Mutating a nanobody against bacteriohemerythrin

The target is bacteriohemerythrin from Geobacteraceae: MPLFVWKKDYSVGVDLLDDHHKNLFRILNVLYENTMQPRVVDEVLPIIAELREYTRYHFAAEELHMQDKGFPEITDHIVKHRNFTHQIEELQSQHRNDDLEDTRKLIVVLGNWLLNHVLVEDRKYSEWHKGDGI

The starting nanobody, numbered sequentially rather than by an antibody scheme: QVQLVESGGGLVRPGGSLRLSCAASGSSSPFSVMGWYRQAPGKQRELVARIYEFGTTVYADSVKGRFTISRDNAKNAVYLQMNSLKPEDTAVYYCNARDLYESYEDYWGQGTQVTVSS

Computed backbone of the complex, before any changes:
């Protein structure tokens, strides 16, 4: 059973960004499963690298979208993106093939952060329209 | 059933180039990782390159800077561009695909011969 399941409620109304979010959840699910399976534990570190690079790619696209809309809270949003990226780098630097419990805990923390970010923070730009009463 | 079919092998002079292709059939979704391994006579099969579903790559030290792996998830295909080929690259090259999620199944092609010789 996957750790994170995409739901329609998670949509931000932009197909490209929704696809990125789905792919991030897919990477997290694969990463988590590989920490549960000793025979594929060597795959964990490359998949953490995949999470890091896809996140950078996604955040760049999302930040451009917010910039193109003129979303007023973009600076605060970028700070949250940088904090998440730092946490992935921490996961990457702390991962050990012989200590998977801490890695699994961090993956769950990152996944819950991503879900909350999509549902709360990304919704701010998705529901914002130029000319709203702010 | 999953089947992997390699193509693009052949004979080439040192310094030459080849491009290997591998198409997977029998799966409706992209594999978590696809890659290339090679085996020379009397040697163990060794990793050449892997590429993960979203573009992360891993290369053997002996091929870094000369080989480039890529994939097309829509076609369920993986490619290996081999440049600056050396006689020591001579081997049978095997396509590999792995599901890292539920089944953890490992699928192998039948191999394609690459020969680098004067």
């Amino acid at each position: 059973m996957p750790l994170f399941v995409w739901k329609k409620d998670y949509s931000v109304g932009v197909d490209l960004l929704d696809d990125h979010h789905k792919n991030l959840f897919r990477i997290l699910n694969v990463l988590y499963e590989n920490t549960m399976q000793p025979r594929v534990v060597d795959e964990v570190l490359p998949i953490i690298a995949e999470l890091r690079e896809y996140t950078r790619y996604h955040f760049a696209a999302e930040e451009l979208h917010m910039q193109d809309k003129g979303f007023p809270e973009i600076t605060d949003h970028i700070v949250k993106h940088r904090n998440f990226t730092h946490q992935i780098e921490e996961l990457q630097s702390q991962h050990r093939n012989d200590d998977l419990e801490d890695t699994r805990k961090l993956i769950v923390v990152l996944g819950n952060w991503l879900l909350n970010h999509v549902l709360v923070e990304d919704r701010k730009y998705s529901e914002w329209h130029k000319g709203d009463g702010i | 059933q999953v089947q992997l079919v390699e193509s693009g092998g052949g004979l080439v002079r040192p310094g030459g180039s080849l491009r290997l292709s591998c198409a997977a059939s029998g799966s409706s979704s992209p594999f978590s990782v696809m890659g290339w391994y090679r085996q020379a006579p009397g040697k163990q099969r060794e990793l050449v390159a892997r590429i993960y579903e979203f573009g992360t790559t891993v290369y053997a030290d002996s091929v870094k800077g000369r080989f480039t792996i890529s994939r097309d998830n829509a076609k369920n295909a993986v490619y290996l561009q081999m440049n600056s080929l050396k006689p020591e690259d001579t081997a049978v090259y095997y396509c590999n695909a792995r599901d890292l999620y539920e089944s953890y199944e490992d699928y192998w092609g039948q191999g394609t011969q690459v020969t680098v010789s004067s």

Every structure and effect described here is computed, and none comes from a binding measurement.

Step 1. Mutating leucine 100 to threonine in CDR3 lowers predicted affinity. A hydrophobic side chain becomes shorter and more polar, but neither version docks convincingly, so there are no contacts to explain the drop. The starting sequence remains the baseline.

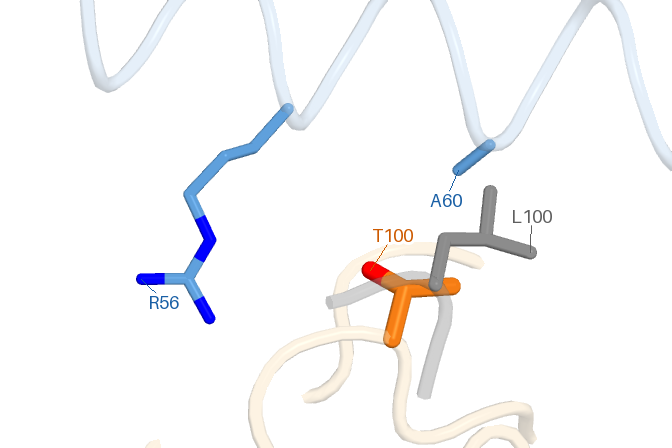
Leucine 100 to threonine near target Arg56 and Ala60, with the old binder overlaid on the new pose, the old side chain gray, the new one orange and target residues blue. Each close-up shows one of several predicted models, with close polar atoms joined by dashes; the text counts only contacts that most of the models share.

Step 2. Tyrosine 104 to lysine, also in CDR3, gives a poorer predicted binder and is dropped. A flexible cation replaces an aromatic ring, and the placement on the target stays too uncertain to interpret.

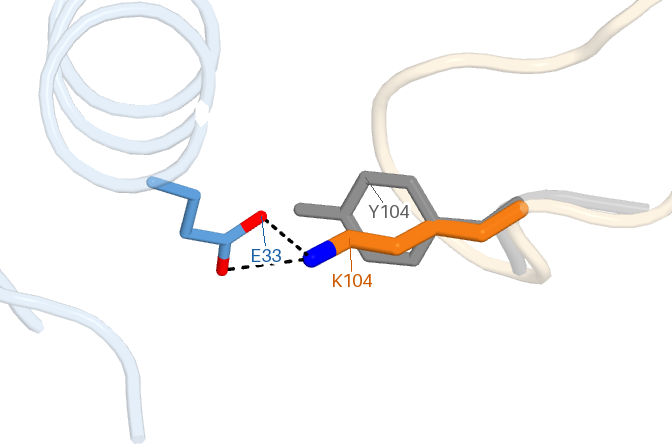
Tyrosine 104 to lysine near target Glu33, with the old binder overlaid on the new pose.

Step 3. In CDR2, threonine 56 to lysine is computed to be unfavorable. The added length and positive charge bring no dependable binding mode, and Thr56 stays.

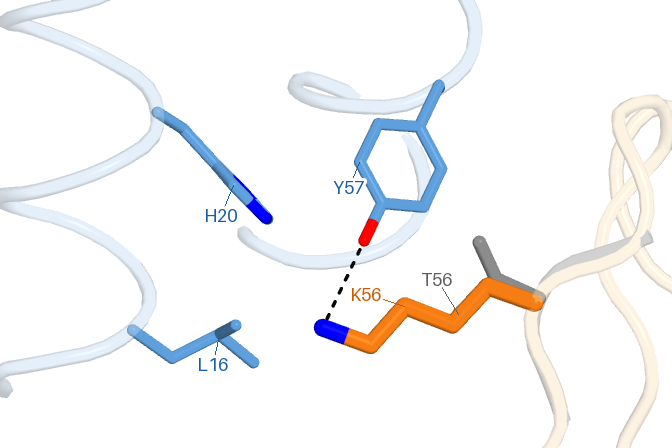
Threonine 56 to lysine near target Leu16, His20 and Tyr57, with the old binder overlaid on the new pose.

Step 4. With glycine 55 to glutamate, predicted affinity falls. Glycine allows backbone angles that the CDR2 turn may need, although without a trustworthy complex that is only a guess. The baseline is unchanged.

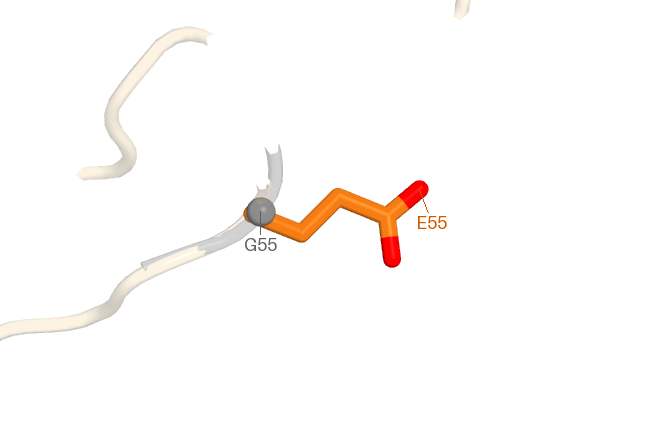
Glycine 55 to glutamate, with the old binder overlaid on the new pose and no target residue close enough to draw.

Step 5. Valine 58 to leucine, at the end of CDR2, decreases predicted affinity. The docking is unresolved with either side chain, leaving the cause unknown, and we keep valine.

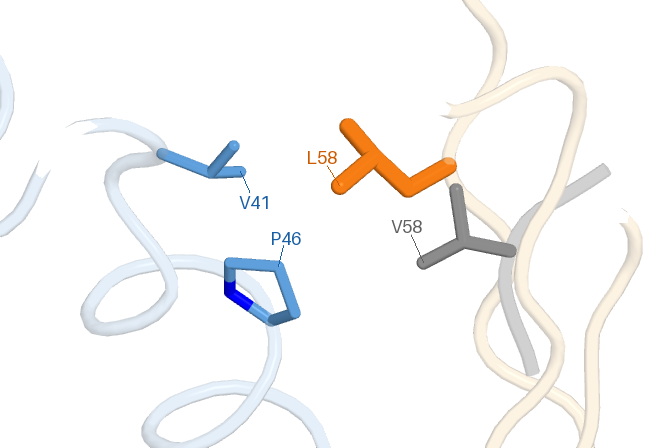
Valine 58 to leucine, with target Val41 and Pro46.

Step 6. Serine 32 to asparagine in CDR1 raises predicted affinity, and the nanobody now settles into a credible pose. Asn32 only grazes Arg26 and Val30 on a target helix. That seems too little to explain the gain, so the amide may act by shaping the binder's loops. This variant becomes the baseline.

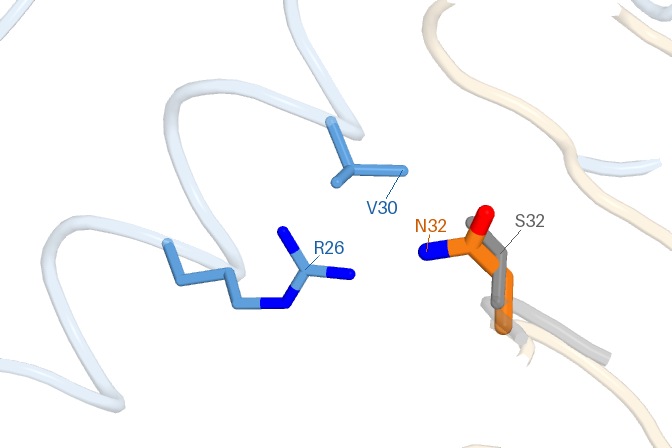
Serine 32 to asparagine, with target Arg26 and Val30.

Step 7. When leucine 100 goes to phenylalanine, predicted affinity falls sharply. In the baseline, Leu100 rests against target Glu43 and its backbone hydrogen-bonds to target Asn34. The variant no longer docks reliably, perhaps because a broad, rigid ring cannot fit where leucine does. Leucine stays.

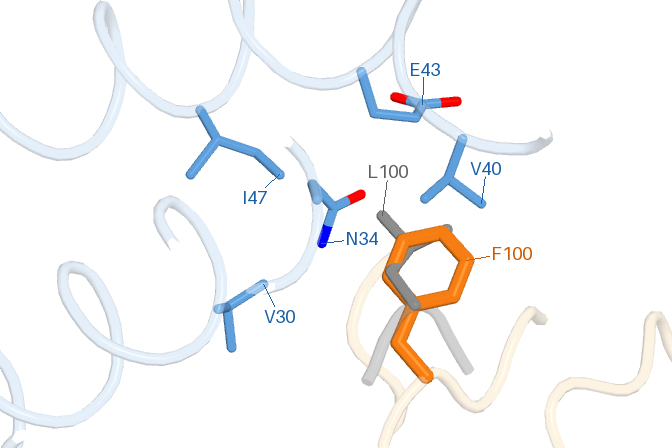
Leucine 100 to phenylalanine, overlaid on the earlier pose, with target Val30, Asn34, Val40, Glu43 and Ile47.

Step 8. Glutamate 53 to glutamine in CDR2, together with glutamate 105 to aspartate in CDR3, makes a much poorer predicted binder. The binder's Glu53 lies against target Arg26 and forms a salt bridge with it, while its backbone hydrogen-bonds to target Glu50. Glu105 has no persistent contact. The pose becomes uncertain, and the lost charge at 53 is the natural suspect, though the pair does not isolate it. Neither mutation is kept.

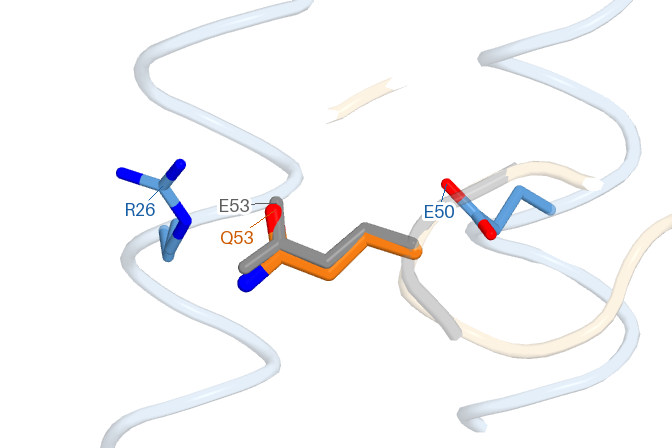
Glutamate 53 to glutamine, overlaid on the earlier pose, with target Arg26 and Glu50.

Step 9. Predicted affinity decreases with tyrosine 104 to valine. Tyr104 hydrogen-bonds to target Glu33 and lies against a target loop at Gln37, Arg39 and Val40. Valine has neither the reach nor the hydroxyl, which plausibly explains why the variant has no well-defined pose. Tyrosine is retained.

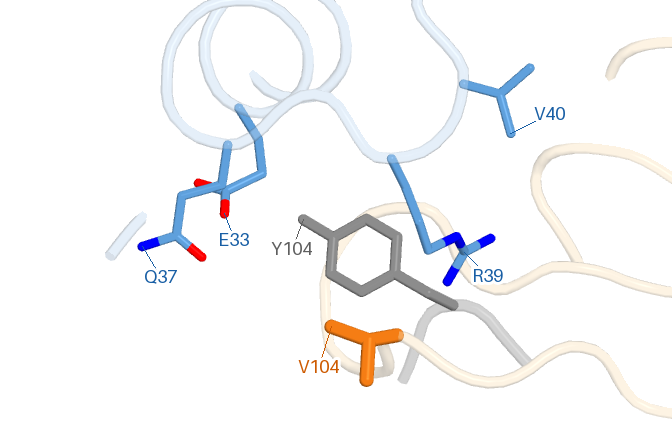
Tyrosine 104 to valine, with target Glu33, Gln37, Arg39 and Val40.

Step 10. Combining glutamate 53 to glutamine with glutamate 102 to glycine is computed to be strongly unfavorable, and the docking again loses definition. The binder's Glu102 has no lasting target contact, whereas its Glu53 holds target Arg26. This echoes step 8 and adds to the case for the salt bridge, but glycine could also loosen CDR3. Both mutations are discarded.

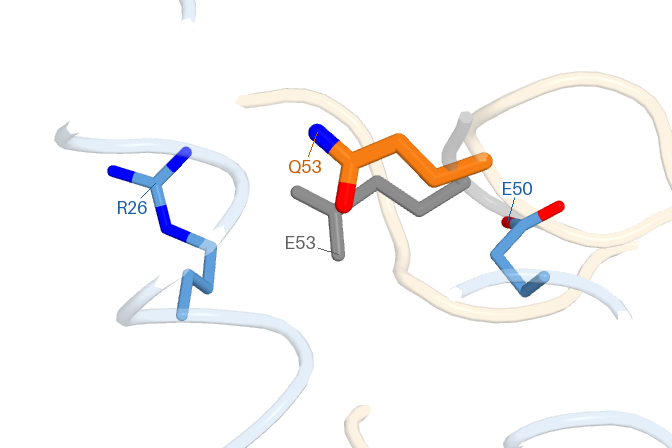
Glutamate 53 to glutamine, with target Arg26 and Glu50.

Step 11. Tyrosine 101 to phenylalanine in CDR3 lowers predicted affinity. Tyr101 covers target Asn29, Val30 and Glu33, and without its hydroxyl the complex cannot be placed with confidence. No hydrogen bond from that hydroxyl is evident, so the contacts do not fully explain the loss. The baseline holds.

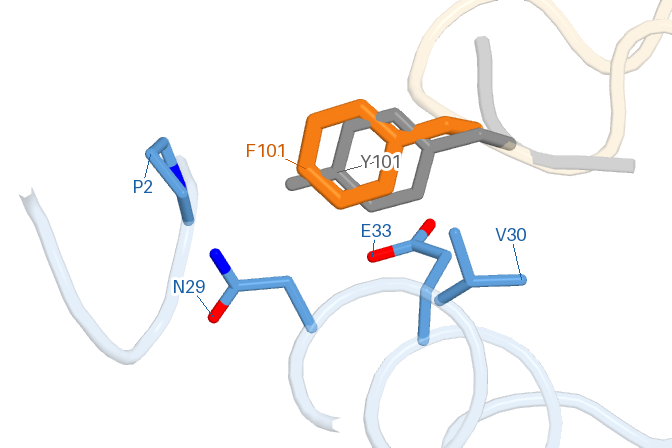
Tyrosine 101 to phenylalanine, with target Pro2, Asn29, Val30 and Glu33.

Step 12. Threonine 57 to lysine in CDR2, paired with glutamate 105 to aspartate, increases predicted affinity. Neither position touches the target consistently before or after, but CDR3 adjusts. Leu100 gives up its backbone hydrogen bond to target Asn34 and gains packing on target Val40, while the binder's Ser103 makes a backbone hydrogen bond to target Arg39. The effect looks indirect, and we cannot assign it to either mutation. Both enter the baseline, and the tolerance of Asp105 here points further toward Gln53 as the problem in step 8.

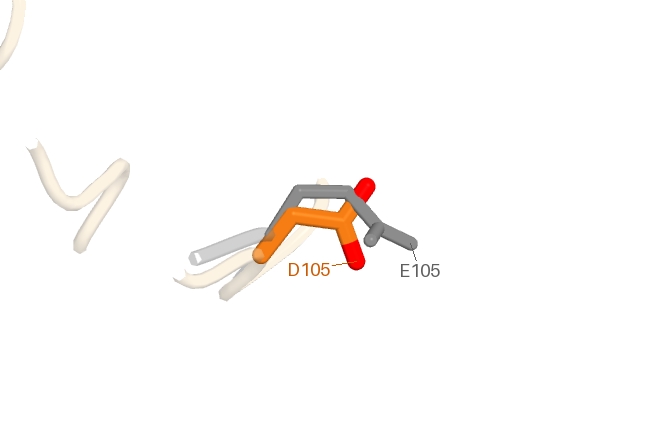
Glutamate 105 to aspartate, with no target residue close enough to draw.

Step 13. Valine 33 to alanine in CDR1 gives a much better predicted binder. Neither side chain engages the target steadily, and the changes are again in CDR3. The binder's Arg98 gains a hydrogen bond to the backbone of target Arg39 and a salt bridge with target Asp42, and Leu100 reaches target Ile47, while the Ser103 bond to Arg39 is lost. The smaller residue probably leaves room for CDR3 to seat more closely. Ala33 is carried forward.

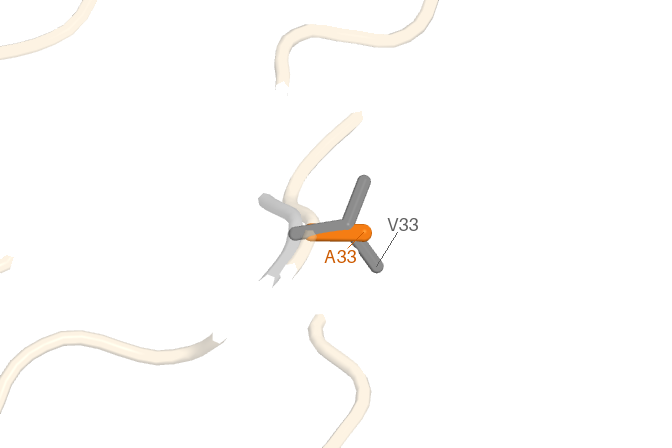
Valine 33 to alanine, with no target residue close enough to draw.

Step 14. Predicted affinity drops steeply with tyrosine 101 to serine. Where the ring spanned target Asn29, Val30 and Glu33, serine only brushes Glu33. The binder's Tyr104 also loses its hydrogen bonds to target Glu33 and Arg39, and the binder's Glu53 stops packing against target Arg26. Taken with step 11, this suggests that the site wants the whole tyrosine, since neither a ring nor a hydroxyl suffices alone. Tyr101 stays.

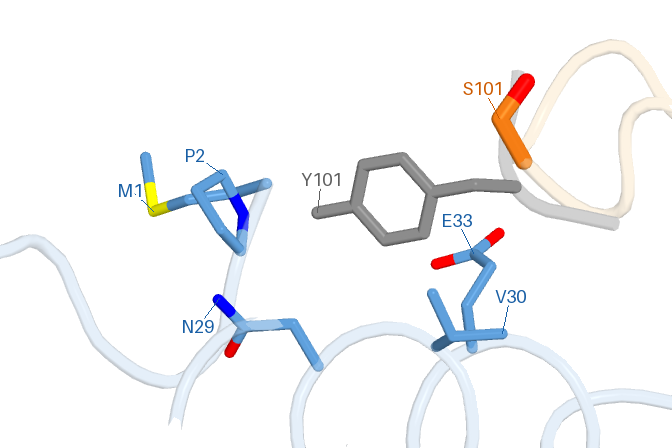
Tyrosine 101 to serine, with target Met1, Pro2, Asn29, Val30 and Glu33.

Step 15. Leucine 100 to threonine, now on the current baseline, is computed to be highly unfavorable. Leucine nestles against target Val40, Glu43 and Ile47, whereas threonine makes only glancing contact with Val30, Glu33 and Asn34. CDR2 shifts too: Val58 meets target Pro46, but the binder's Glu53 loses its backbone bond to target Glu50, and Thr56 loses its hydrogen bond and packing with the target's Glu53. With phenylalanine also disfavored, this patch seems to need leucine's shape as well as its hydrophobicity. The mutation is rejected.

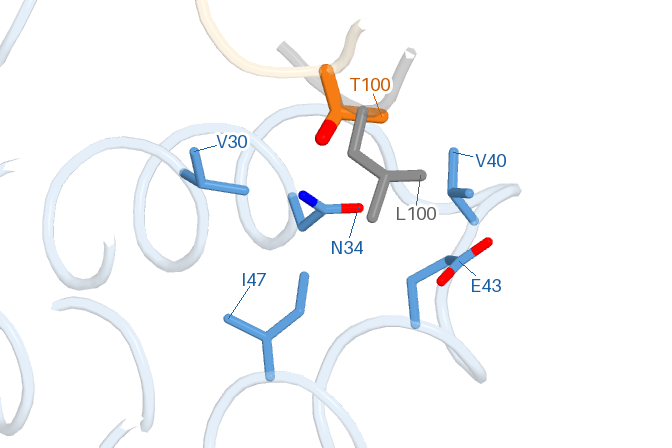
Leucine 100 to threonine, with target Val30, Asn34, Val40, Glu43 and Ile47.

Step 16. Arginine 98 to tyrosine plus tyrosine 101 to phenylalanine produces a large decrease in predicted affinity. Arg98 pairs with target Asp42 and Glu43 and bonds to the backbone of target Arg39, but neutral Tyr98 merely skims target Asn34. Phe101 keeps target Asn29 and Val30 and loses Glu33. CDR2 sheds the same contacts as in step 15, while the binder's Gly55 gains a backbone bond to target Glu50 and Val58 touches target Pro46. The missing charge probably matters, but Phe101 was unfavorable alone on an earlier baseline, so both mutations may contribute. Neither is kept.

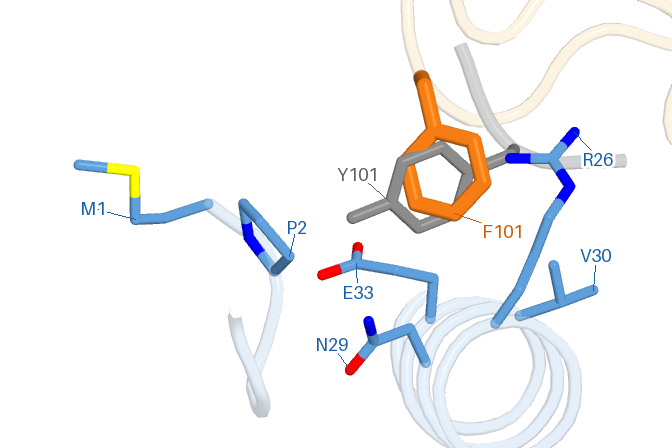
Tyrosine 101 to phenylalanine, with target Met1, Pro2, Arg26, Asn29, Val30 and Glu33.

The best design comes from step 13 and carries serine 32 to asparagine, valine 33 to alanine, threonine 57 to lysine and glutamate 105 to aspartate. It has a confidently modelled interface and far higher predicted affinity than the start.

Its sequence is: QVQLVESGGGLVRPGGSLRLSCAASGSSSPFNAMGWYRQAPGKQRELVARIYEFGTKVYADSVKGRFTISRDNAKNAVYLQMNSLKPEDTAVYYCNARDLYESYDDYWGQGTQVTVSS

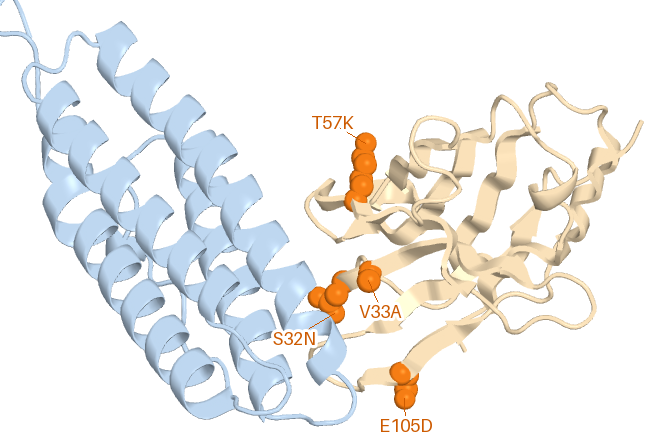
The final complex, with the target pale blue, the binder pale orange and side chains that differ from the start as orange spheres.

For this target, the predictions favor complementary charges around well-fitted hydrophobic and aromatic side chains. In CDR3, that means arginine at 98 for target Asp42 and Glu43, leucine at 100 for target Val40 and Ile47, tyrosine at 101 over target Asn29, Val30 and Glu33, and tyrosine at 104 between target Glu33 and the neighboring loop. In the final model, the binder's Asp105 also forms a salt bridge with target Arg39.

In CDR2, they favor an acid at 53 facing target Arg26 and the small, polar Thr56 against the target's Glu53. The binder's Arg50 pairs with target Glu43, Tyr52 hydrogen-bonds to that same glutamate and covers target Pro46 and Ile47, and Phe54 lies across target Asn23, Arg26, Ile27, Glu50 and Tyr54. Arg50, Tyr52 and Phe54 are never mutated, so their importance rests on the model's contacts alone.

In CDR1, asparagine at 32 and a small residue at 33 are preferred, apparently for how they position the loops. The predictions argue against making position 100 polar or aromatic, trimming either CDR3 tyrosine and, less certainly, neutralizing positions 53 or 98. Here the predicted gains come from keeping the main contact residues and adjusting their neighbors.